# A nanobody against two loops of a Fis family regulator

The surface this nanobody covers consists of two loops, one acidic and one largely hydrophobic, and the helix ends beside them. It belongs to a Fis family transcriptional regulator from Paraburkholderia.

Target sequence: MLDPYNIGVCAELEIIAGMPVSKKTVSSRKAVQSRQSKRLFLPLARENAEKVVLRCRMALESIRRGDGDRTAADLMASTLLLTTFLTEAGHGLLPMSLLEETERMLFDTLNTGVQTGVWVFAEPLIRSLMTVVNEHDRQLRETRLRVVIEASARLDRYIDRQKAGAA

Starting nanobody: EVQLQASGGGLVQPGGSLRLSCAASGITSRIQAMSWYRQAPGKQREVVATIARSDRTNYQDSVEGRFTISRDMAKNTVYLQMNSLKPEDTAVYFCNAILRGDTIEFYWGQGTQVTVSS

A model of the two together, with the target as the first chain:
Amino acid sequence: MLDPYNIGVCAELEIIAGMPVSKKTVSSRKAVQSRQSKRLFLPLARENAEKVVLRCRMALESIRRGDGDRTAADLMASTLLLTTFLTEAGHGLLPMSLLEETERMLFDTLNTGVQTGVWVFAEPLIRSLMTVVNEHDRQLRETRLRVVIEASARLDRYIDRQKAGAA
Amino acid sequence: EVQLQASGGGLVQPGGSLRLSCAASGITSRIQAMSWYRQAPGKQREVVATIARSDRTNYQDSVEGRFTISRDMAKNTVYLQMNSLKPEDTAVYFCNAILRGDTIEFYWGQGTQVTVSS
């Protein structure tokens, strides 16, 4: 399972000198923490945001062309959930009703895909996902990194609950 | 609307081979994927292999390496080459086409019997 936001978010966390738990030295840790804490008030680095959005657009295009697979479908689900979580946190311009309907359509399609091995999306779902990806692009360019990290952590917990419930 | 005609089943000994064909007619330009399913007596129908419009393929674990799905675009026909057949492959095989529009539409062919027996 691929999660493009873990790649981008992890890169920023590693730059922030990693870990909320252990540090190497007191003096080095103070200087690094001060500088990297300021990055939490800025959006995700432009290069990382662009990578994430490109992967989302490529996945959706593959689905539109009839070349979709489970990896592309899972990425659309992660993107939709992150967009929704950021919107619930006050950083979205799309109506929640649009996001909720898109989620319903997408998860019905995912259930069919798991059961059949076929990852085909209906036209209305593709159009809604295009809108979601455009909004997510804006969110990543404009939303402070701290908020994105919190949304990503919420997604990780959501995924963990889904795996535990299935077990 | 799409119509599917499956053929090529038969009786074969274990270790043998068969090739199934599924010819599509009608409005085939909307087809996004074609699949082979099978149904053994007393069991639910299950997907065996799928080929997407892009020629990407997917296989059930139990047939991977033994079965190959392929497509002839000029004939609008999908094939299932079944090698190293086992008695547990005995089933009625169905082809399926999936069309995309405002909804996802499923079209089914008639089944063709495959029997693997000594």
């Amino acid at each position: 399972m691929l999660d493009p936001y873990n790649i981008g978010v992890c890169a920023e966390l590693e730059i922030i000198a990693g870990m909320p738990v252990s540090k190497k030295t007191v003096s080095s840790r103070k200087a690094v923490q001060s500088r990297q804490s300021k990055r939490l008030f800025l959006p995700l680095a432009r290069e990382n945001a662009e990578k994430v959005v490109l992967r989302c657009r490529m996945a959706l295009e593959s689905i539109r062309r009839g070349d979709g697979d489970r990896t592309a479908a899972d990425l659309m689900a992660s993107t939709l959930l992150l967009t929704t979580f950021l919107t619930e946190a006050g950083h979205g311009l799309l109506p929640m009703s649009l996001l909720e309907e898109t989620e319903r359509m997408l998860f019905d399609t995912l259930n069919t895909g798991v059961q059949t091995g076929v990852w085909v999306f209906a036209e209305p779902l593709i159009r809604s996902l295009m809108t979601v990806v455009n909004e997510h692009d804006r969110q990543l360019r404009e939303t402070r990194l701290r908020v994105v990290i919190e949304a990503s952590a919420r997604l990780d917990r959501y995924i963990d609950r889904q795996k535990a419930g299935a077990a | 609307e799409v119509q599917l005609q499956a053929s090529g089943g038969g009786l074969v000994q274990p270790g043998g081979s068969l090739r199934l064909s599924c010819a599509a007619s009608g409005i085939t330009s909307r087809i996004q994927a074609m699949s082979w399913y099978r149904q053994a007596p007393g069991k639910q129908r299950e997907v065996v292999a799928t080929i997407a419009r892009s020629d990407r393929t997917n296989y059930q674990d139990s047939v991977e390496g033994r079965f190959t799905i392929s497509r002839d675009m000029a004939k609008n026909t999908v094939y299932l080459q079944m090698n190293s057949l086992k008695p547990e492959d005995t089933a009625v095989y169905f082809c399926n086409a999936i069309l995309r529009g405002d909804t996802i539409e499923f079209y089914w062919g008639q089944g063709t019997q495959v029997t693997v027996s000594s």

Every structure and verdict here comes from computation, and no affinity is measured. Numbering is sequential along each chain, not by an antibody scheme. Residues named in the ranges 63–69 and 112–127 are the target's; all others are the nanobody's. Each round modifies the parent sequence, the best design so far.

## Contacts around the hydrophobic loop

Round 1: what do p.Asn58Gln and p.Phe106Tyr do to residues that only graze target Gly117 and Thr112, respectively?

Prediction: the ranking is essentially unchanged, and the parent sequence stays. Gln58 rests against Gly117, while Tyr106 remains peripheral.

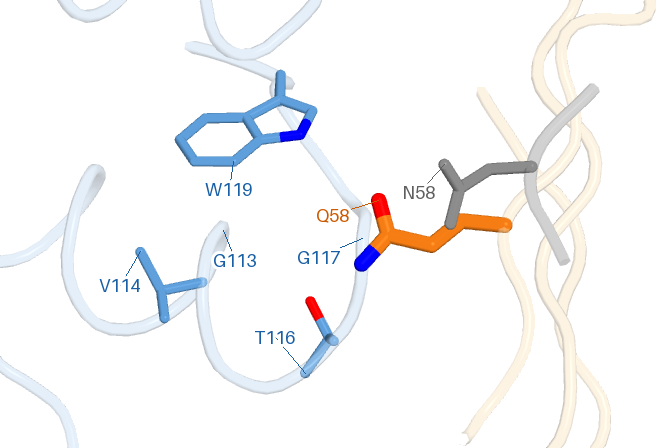
p.Asn58Gln near Thr116, Gly117 and Trp119, with the old side chain gray, the new one orange and target residues blue. Dashes in these pictures mark polar contacts in a single prediction; the text goes by what most predictions agree on, which may be fewer bonds.

Round 2: what about p.Gln32Arg, p.Ser54Thr and p.Arg100Lys? Gln32 touches target Val120, and Ser54 hydrogen-bonds to Asp67. Arg100 bonds to the Ile63 and Arg64 backbone, pairs with Glu123, and lies against Val120 through Ala122 and Ile126.

Prediction: this ranks far lower, with no reliable pose. Lysine keeps the charge but may not reproduce arginine's spread of hydrogen bonds.

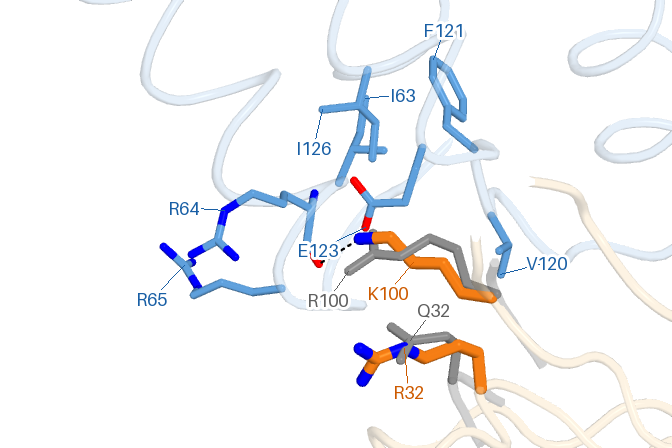
p.Arg100Lys and p.Gln32Arg with target Arg64, Val120 and Glu123.

Round 3: how do p.Gln32Gly, p.Thr50Ile and p.Ala52Thr fare? The original residues touch target Val120, Val118 and, faintly, Gly66, respectively.

Prediction: they are expected to hurt badly. The model cannot place the nanobody confidently, so the cause is unclear.

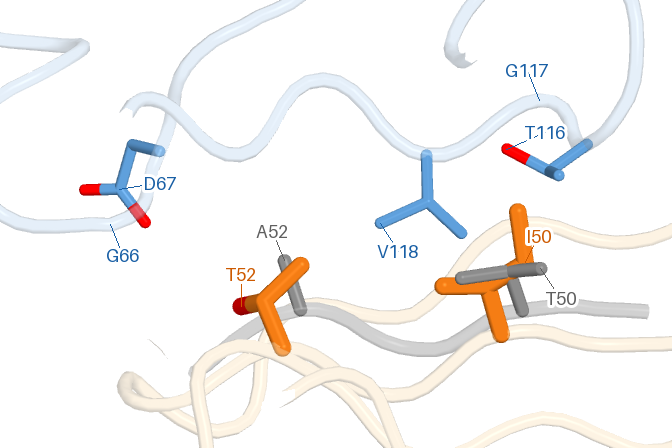
p.Thr50Ile and p.Ala52Thr near target Gly66 and Val118.

Round 4: what follows from p.Ser54His, p.Arg100Asn and p.Gly101Ile? Alongside Ser54's bond to target Asp67 and Arg100's network, Gly101 makes a backbone-to-backbone hydrogen bond with Glu123.

Prediction: binding is predicted to suffer greatly, and no convincing complex emerges. Short, neutral asparagine probably cannot replace arginine, though any of the three could contribute.

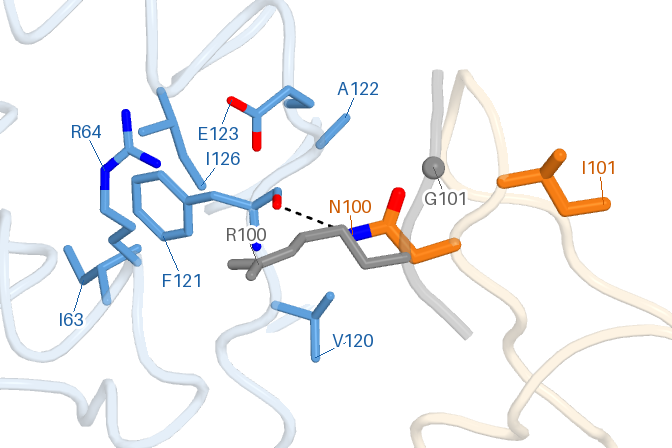
p.Arg100Asn and p.Gly101Ile near target Arg64 and Glu123.

Round 5: what happens with p.Thr50Ile, p.Ile98Phe and p.Asp102Trp? Thr50 meets target Val118, Ile98 meets Val118 and Val120, and Asp102 skims Ala122 and Pro124.

Prediction: the design ranks much lower, its placement uncertain. The added bulk may crowd the loop.

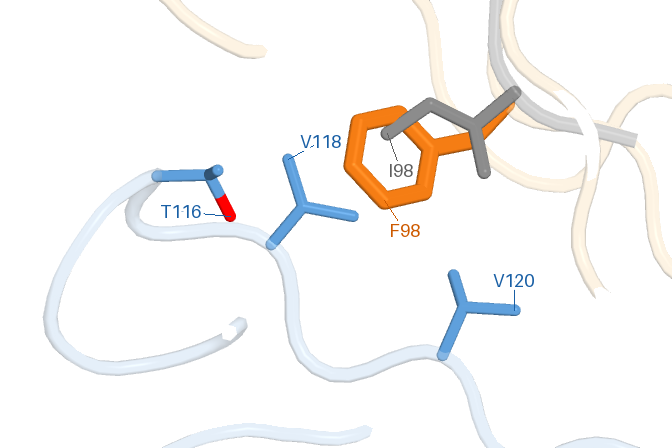
p.Ile98Phe beside target Val118 and Val120.

## CDR2 and the acidic loop

Round 6: what comes of p.Ser54Gly and p.Ile98Thr, at the contacts with target Asp67 and the two valines?

Prediction: the modelled interaction gets stronger, and this becomes the parent sequence. Gly54 forms a backbone hydrogen bond with target Gly66, Thr98 keeps both valine contacts, and Ala33 now reaches Val118. Smaller residues may allow a closer approach, though their effects cannot be separated.

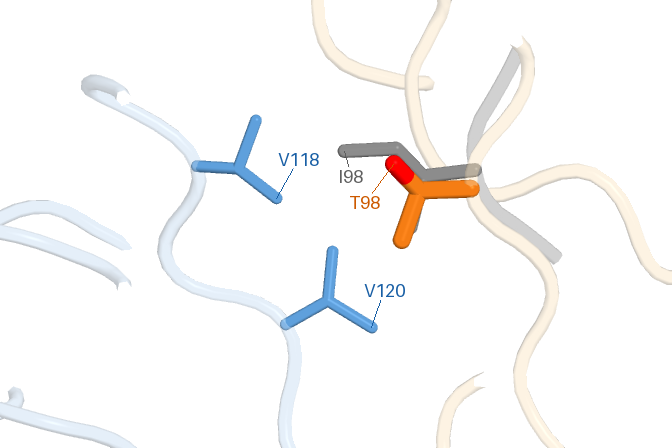
p.Ile98Thr beside target Val118 and Val120.

Round 7: how do p.Thr50Phe, p.Gly54His and p.Thr98Val compare? In the parent sequence, Thr50 bonds to the target Thr116 backbone and touches Val118, Gly54 bonds to Gly66, and Thr98 meets both valines.

Prediction: they rank far lower, without a trustworthy pose. The rings at 50 and 54 may not fit.

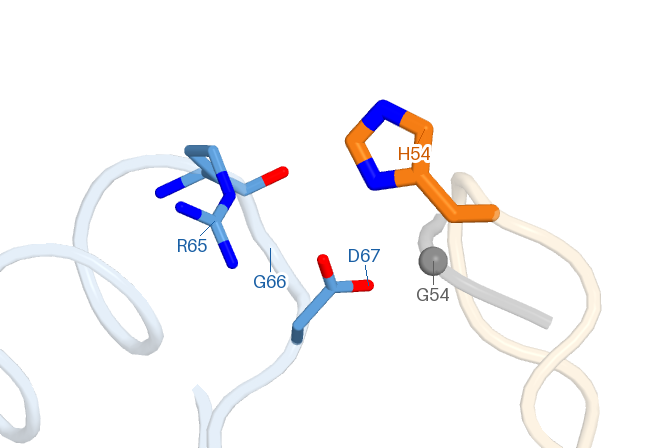
p.Gly54His near target Gly66 and Asp67.

Round 8: what of p.Ser35Arg, p.Gly54Thr and p.Gly101Tyr? Ser35 brushes target Val118, and the glycines bond to the Gly66 and Glu123 backbones.

Prediction: the set is expected to hurt severely, and the docking is unresolved. Side chains on the former glycines may obstruct those close backbone contacts.

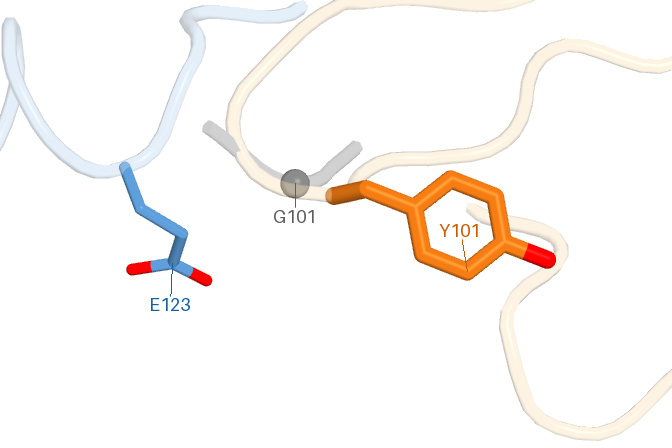
p.Gly101Tyr beside target Glu123.

Round 9: what results from p.Gly54Pro and p.Thr103Arg, where Gly54 bonds to target Gly66 and Thr103 grazes Ala122?

Prediction: the modelled interaction gets much weaker. Pro54 leans on Asp67, the Gly66 bond disappears, and Arg56 loses its salt bridge to Asp69, although Arg53 gains one to Asp67. Arg103 stays marginal. Proline, rigid and lacking a backbone NH, is the likelier cause.

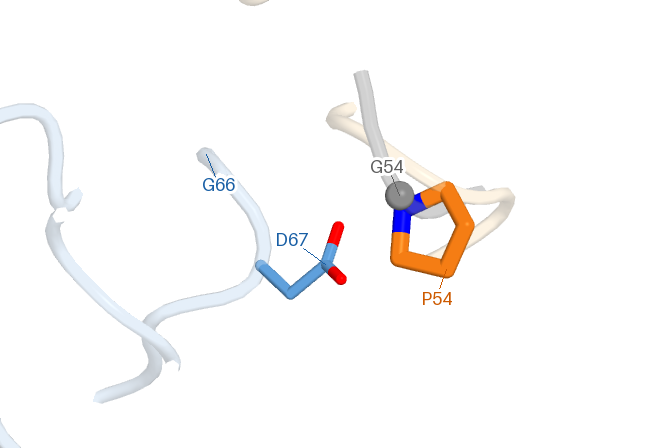
p.Gly54Pro beside target Gly66 and Asp67.

Round 10: where do p.Ser35Thr, p.Ala52Ile and p.Thr98Tyr lead? Ser35 and Ala52 lightly touch target Val118 and Gly66, respectively, while Thr98 sits on both valines.

Prediction: the ranking drops sharply, with no dependable pose. As with phenylalanine earlier, a ring at 98 may be too large.

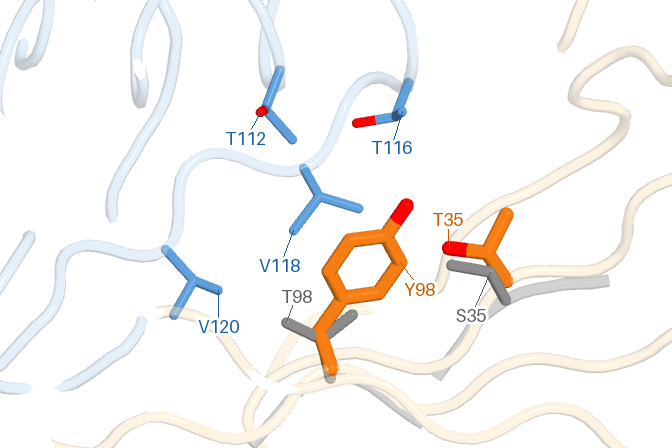
p.Thr98Tyr and p.Ser35Thr near target Val118 and Val120.

Round 11: what is the effect of p.Thr50Ser, p.Ala52Gln and p.Phe106Leu? Thr50 contacts target Thr116 and Val118, while Ala52 and Phe106 just reach Gly66 and Thr112.

Prediction: the trio is predicted to improve binding and is carried forward. Gln52 hydrogen-bonds to the backbones of target Gly66, Gly68 and Trp119, and Arg56 gains bonds to Asp67 and Gly68. Ser50 makes only light contact, Leu106 has no steady partner, and Arg100 loses its Glu123 salt bridge. Glutamine's amide, linking both loops, plausibly outweighs the losses.

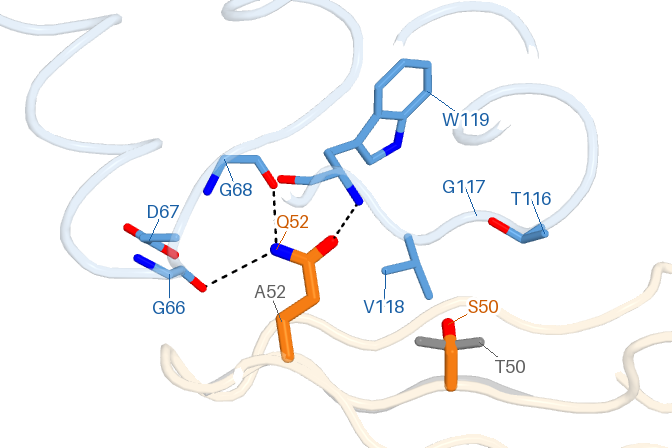
p.Ala52Gln and p.Thr50Ser with target Gly66, Gly68, Thr116 and Trp119.

## CDR3 and the neighboring helix

Round 12: what do p.Asp102Glu, p.Ile104Val and p.Leu106His bring? Asp102 skims target Ala122, Pro124 and Arg127, Ile104 covers Val120 through Ala122, and Leu106 lacks a stable contact.

Prediction: the design ranks higher and becomes the parent sequence. Glu102 lies against Pro124 and forms a salt bridge with Arg127, probably thanks to its extra methylene. Val104 keeps Val120 and Ala122, and His106 stays unengaged. Arg100 regains Glu123, though it and Gln52 shed some bonds to the target backbone.

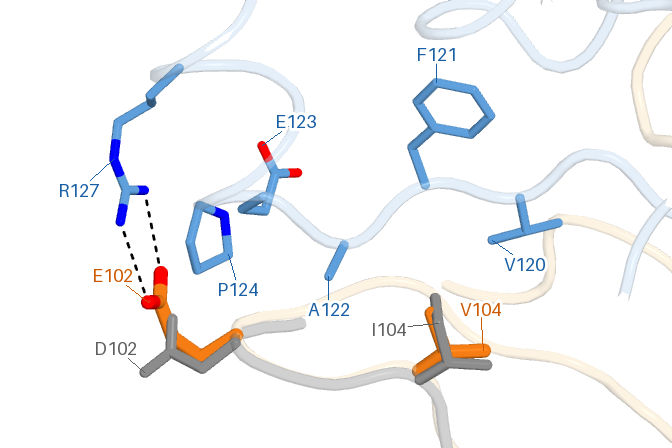
p.Ile104Val and p.Asp102Glu with target Val120, Pro124 and Arg127.

## Between the two target loops

Round 13: how do p.Ser35Phe and p.Ser50His perform? Ser35 grazes target Val118, and Ser50 now bonds to the Thr116 backbone.

Prediction: they are expected to hurt considerably. Both rings contact Val118, but the Thr116 bond goes, as do Gln52's bond to Trp119 and Arg56's salt bridge to Asp67. The extra bulk seems to displace polar contacts.

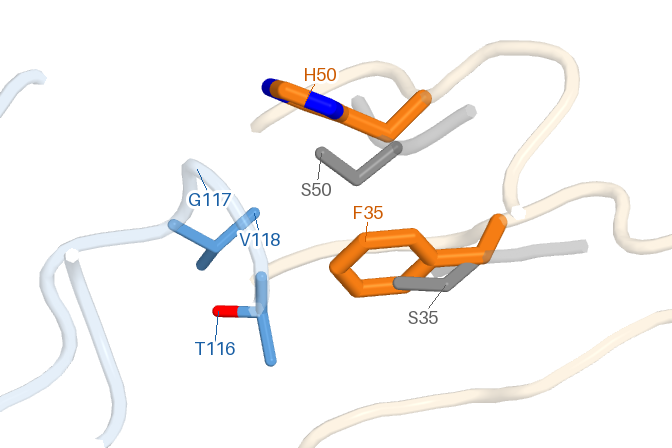
p.Ser50His and p.Ser35Phe near target Thr116 and Val118.

Round 14: what happens with p.Ser35Thr, p.Gly54Thr and p.Glu102Asn? Ser35 brushes target Val118, Gly54 bonds to Gly66, and Glu102 engages Pro124 and Arg127.

Prediction: the set is predicted to impair binding. Thr35 remains marginal and Thr54 bonds to Gly66 and Asp67, so threonine can fit at 54. Asn102 gives up the salt bridge, a plausible reason for the decline.

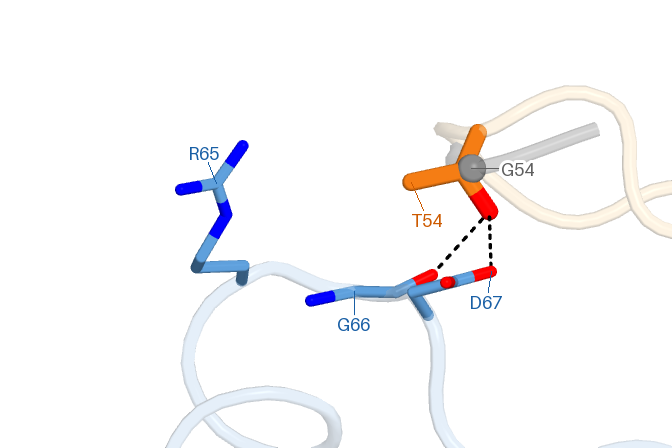
p.Gly54Thr beside target Gly66 and Asp67.

Round 15: what about p.Gln32Ser, p.Gln52Leu and p.Arg56Asn? Gln32 touches target Val120, Gln52 bonds to Gly68 and Trp119, and Arg56 pairs with Asp67 and Asp69 while bonding to Gly68.

Prediction: the modelled interaction gets far weaker. Ser32 keeps Val120, but Leu52 only brushes the loops, and Asn56 bonds to the Asp67 backbone without any salt bridge. Losing both amide and charge probably explains the fall.

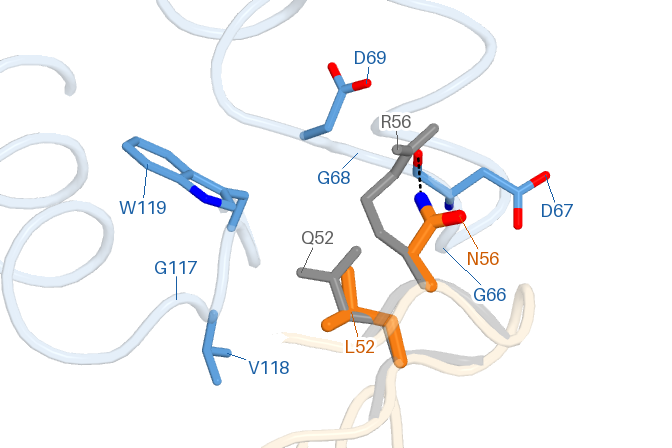
p.Gln52Leu and p.Arg56Asn with target Asp67, Asp69 and Trp119.

Round 16: how do p.Gln52Ile and p.Arg56Asn fare at those same backbone and aspartate contacts, with Gln32 untouched?

Prediction: this ranks far lower. Ile52 rests on target Asp67, Asn56 has no lasting contact, and Gly54 loses its Gly66 bond. This polar site appears to need hydrogen-bonding and charged partners, though the two substitutions remain confounded.

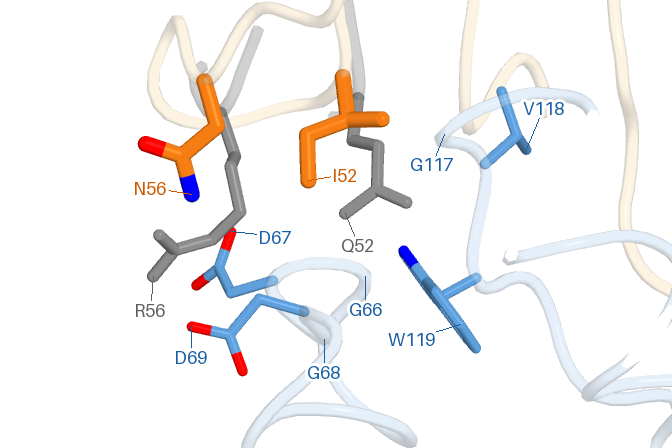
p.Gln52Ile and p.Arg56Asn with target Asp67, Gly68 and Asp69.

## What the target wants

The best design comes from round 12 and ranks far above the start, with a confidently predicted interface. It carries p.Thr50Ser, p.Ala52Gln, p.Ser54Gly, p.Ile98Thr, p.Asp102Glu, p.Ile104Val and p.Phe106His.

Final nanobody: EVQLQASGGGLVQPGGSLRLSCAASGITSRIQAMSWYRQAPGKQREVVASIQRGDRTNYQDSVEGRFTISRDMAKNTVYLQMNSLKPEDTAVYFCNATLRGETVEHYWGQGTQVTVSS

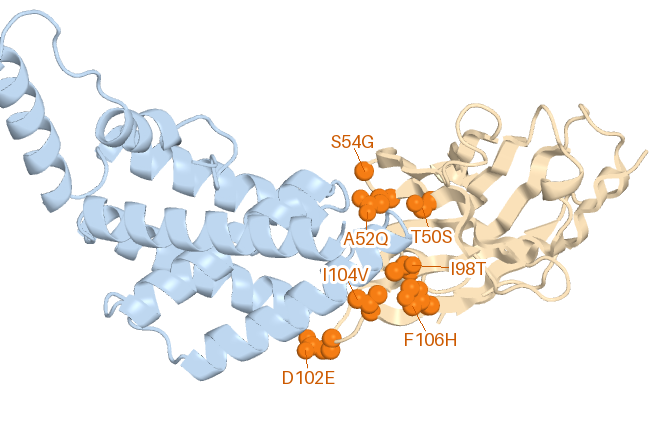
The final complex, target pale blue and nanobody pale orange, with side chains that differ from the start as orange spheres.

The predictions favor complementary charges: nanobody Arg56 for target Asp67 and Asp69, Arg100 for Glu123, and Glu102 for Arg127. They also favor hydrogen bonds to the target backbone from Ser50, Gln52, Gly54, Arg100 and Gly101. The target's Val118 and Val120 appear best covered by compact side chains such as Ala33, Thr98 and Val104.

Designs fare poorly with rings at 35, 50, 54 or 98, hydrophobic replacements for Gln52, or changes to Arg56, Arg100 or Gly101. Since every round combines substitutions, these preferences are inferences from patterns rather than tests of single residues.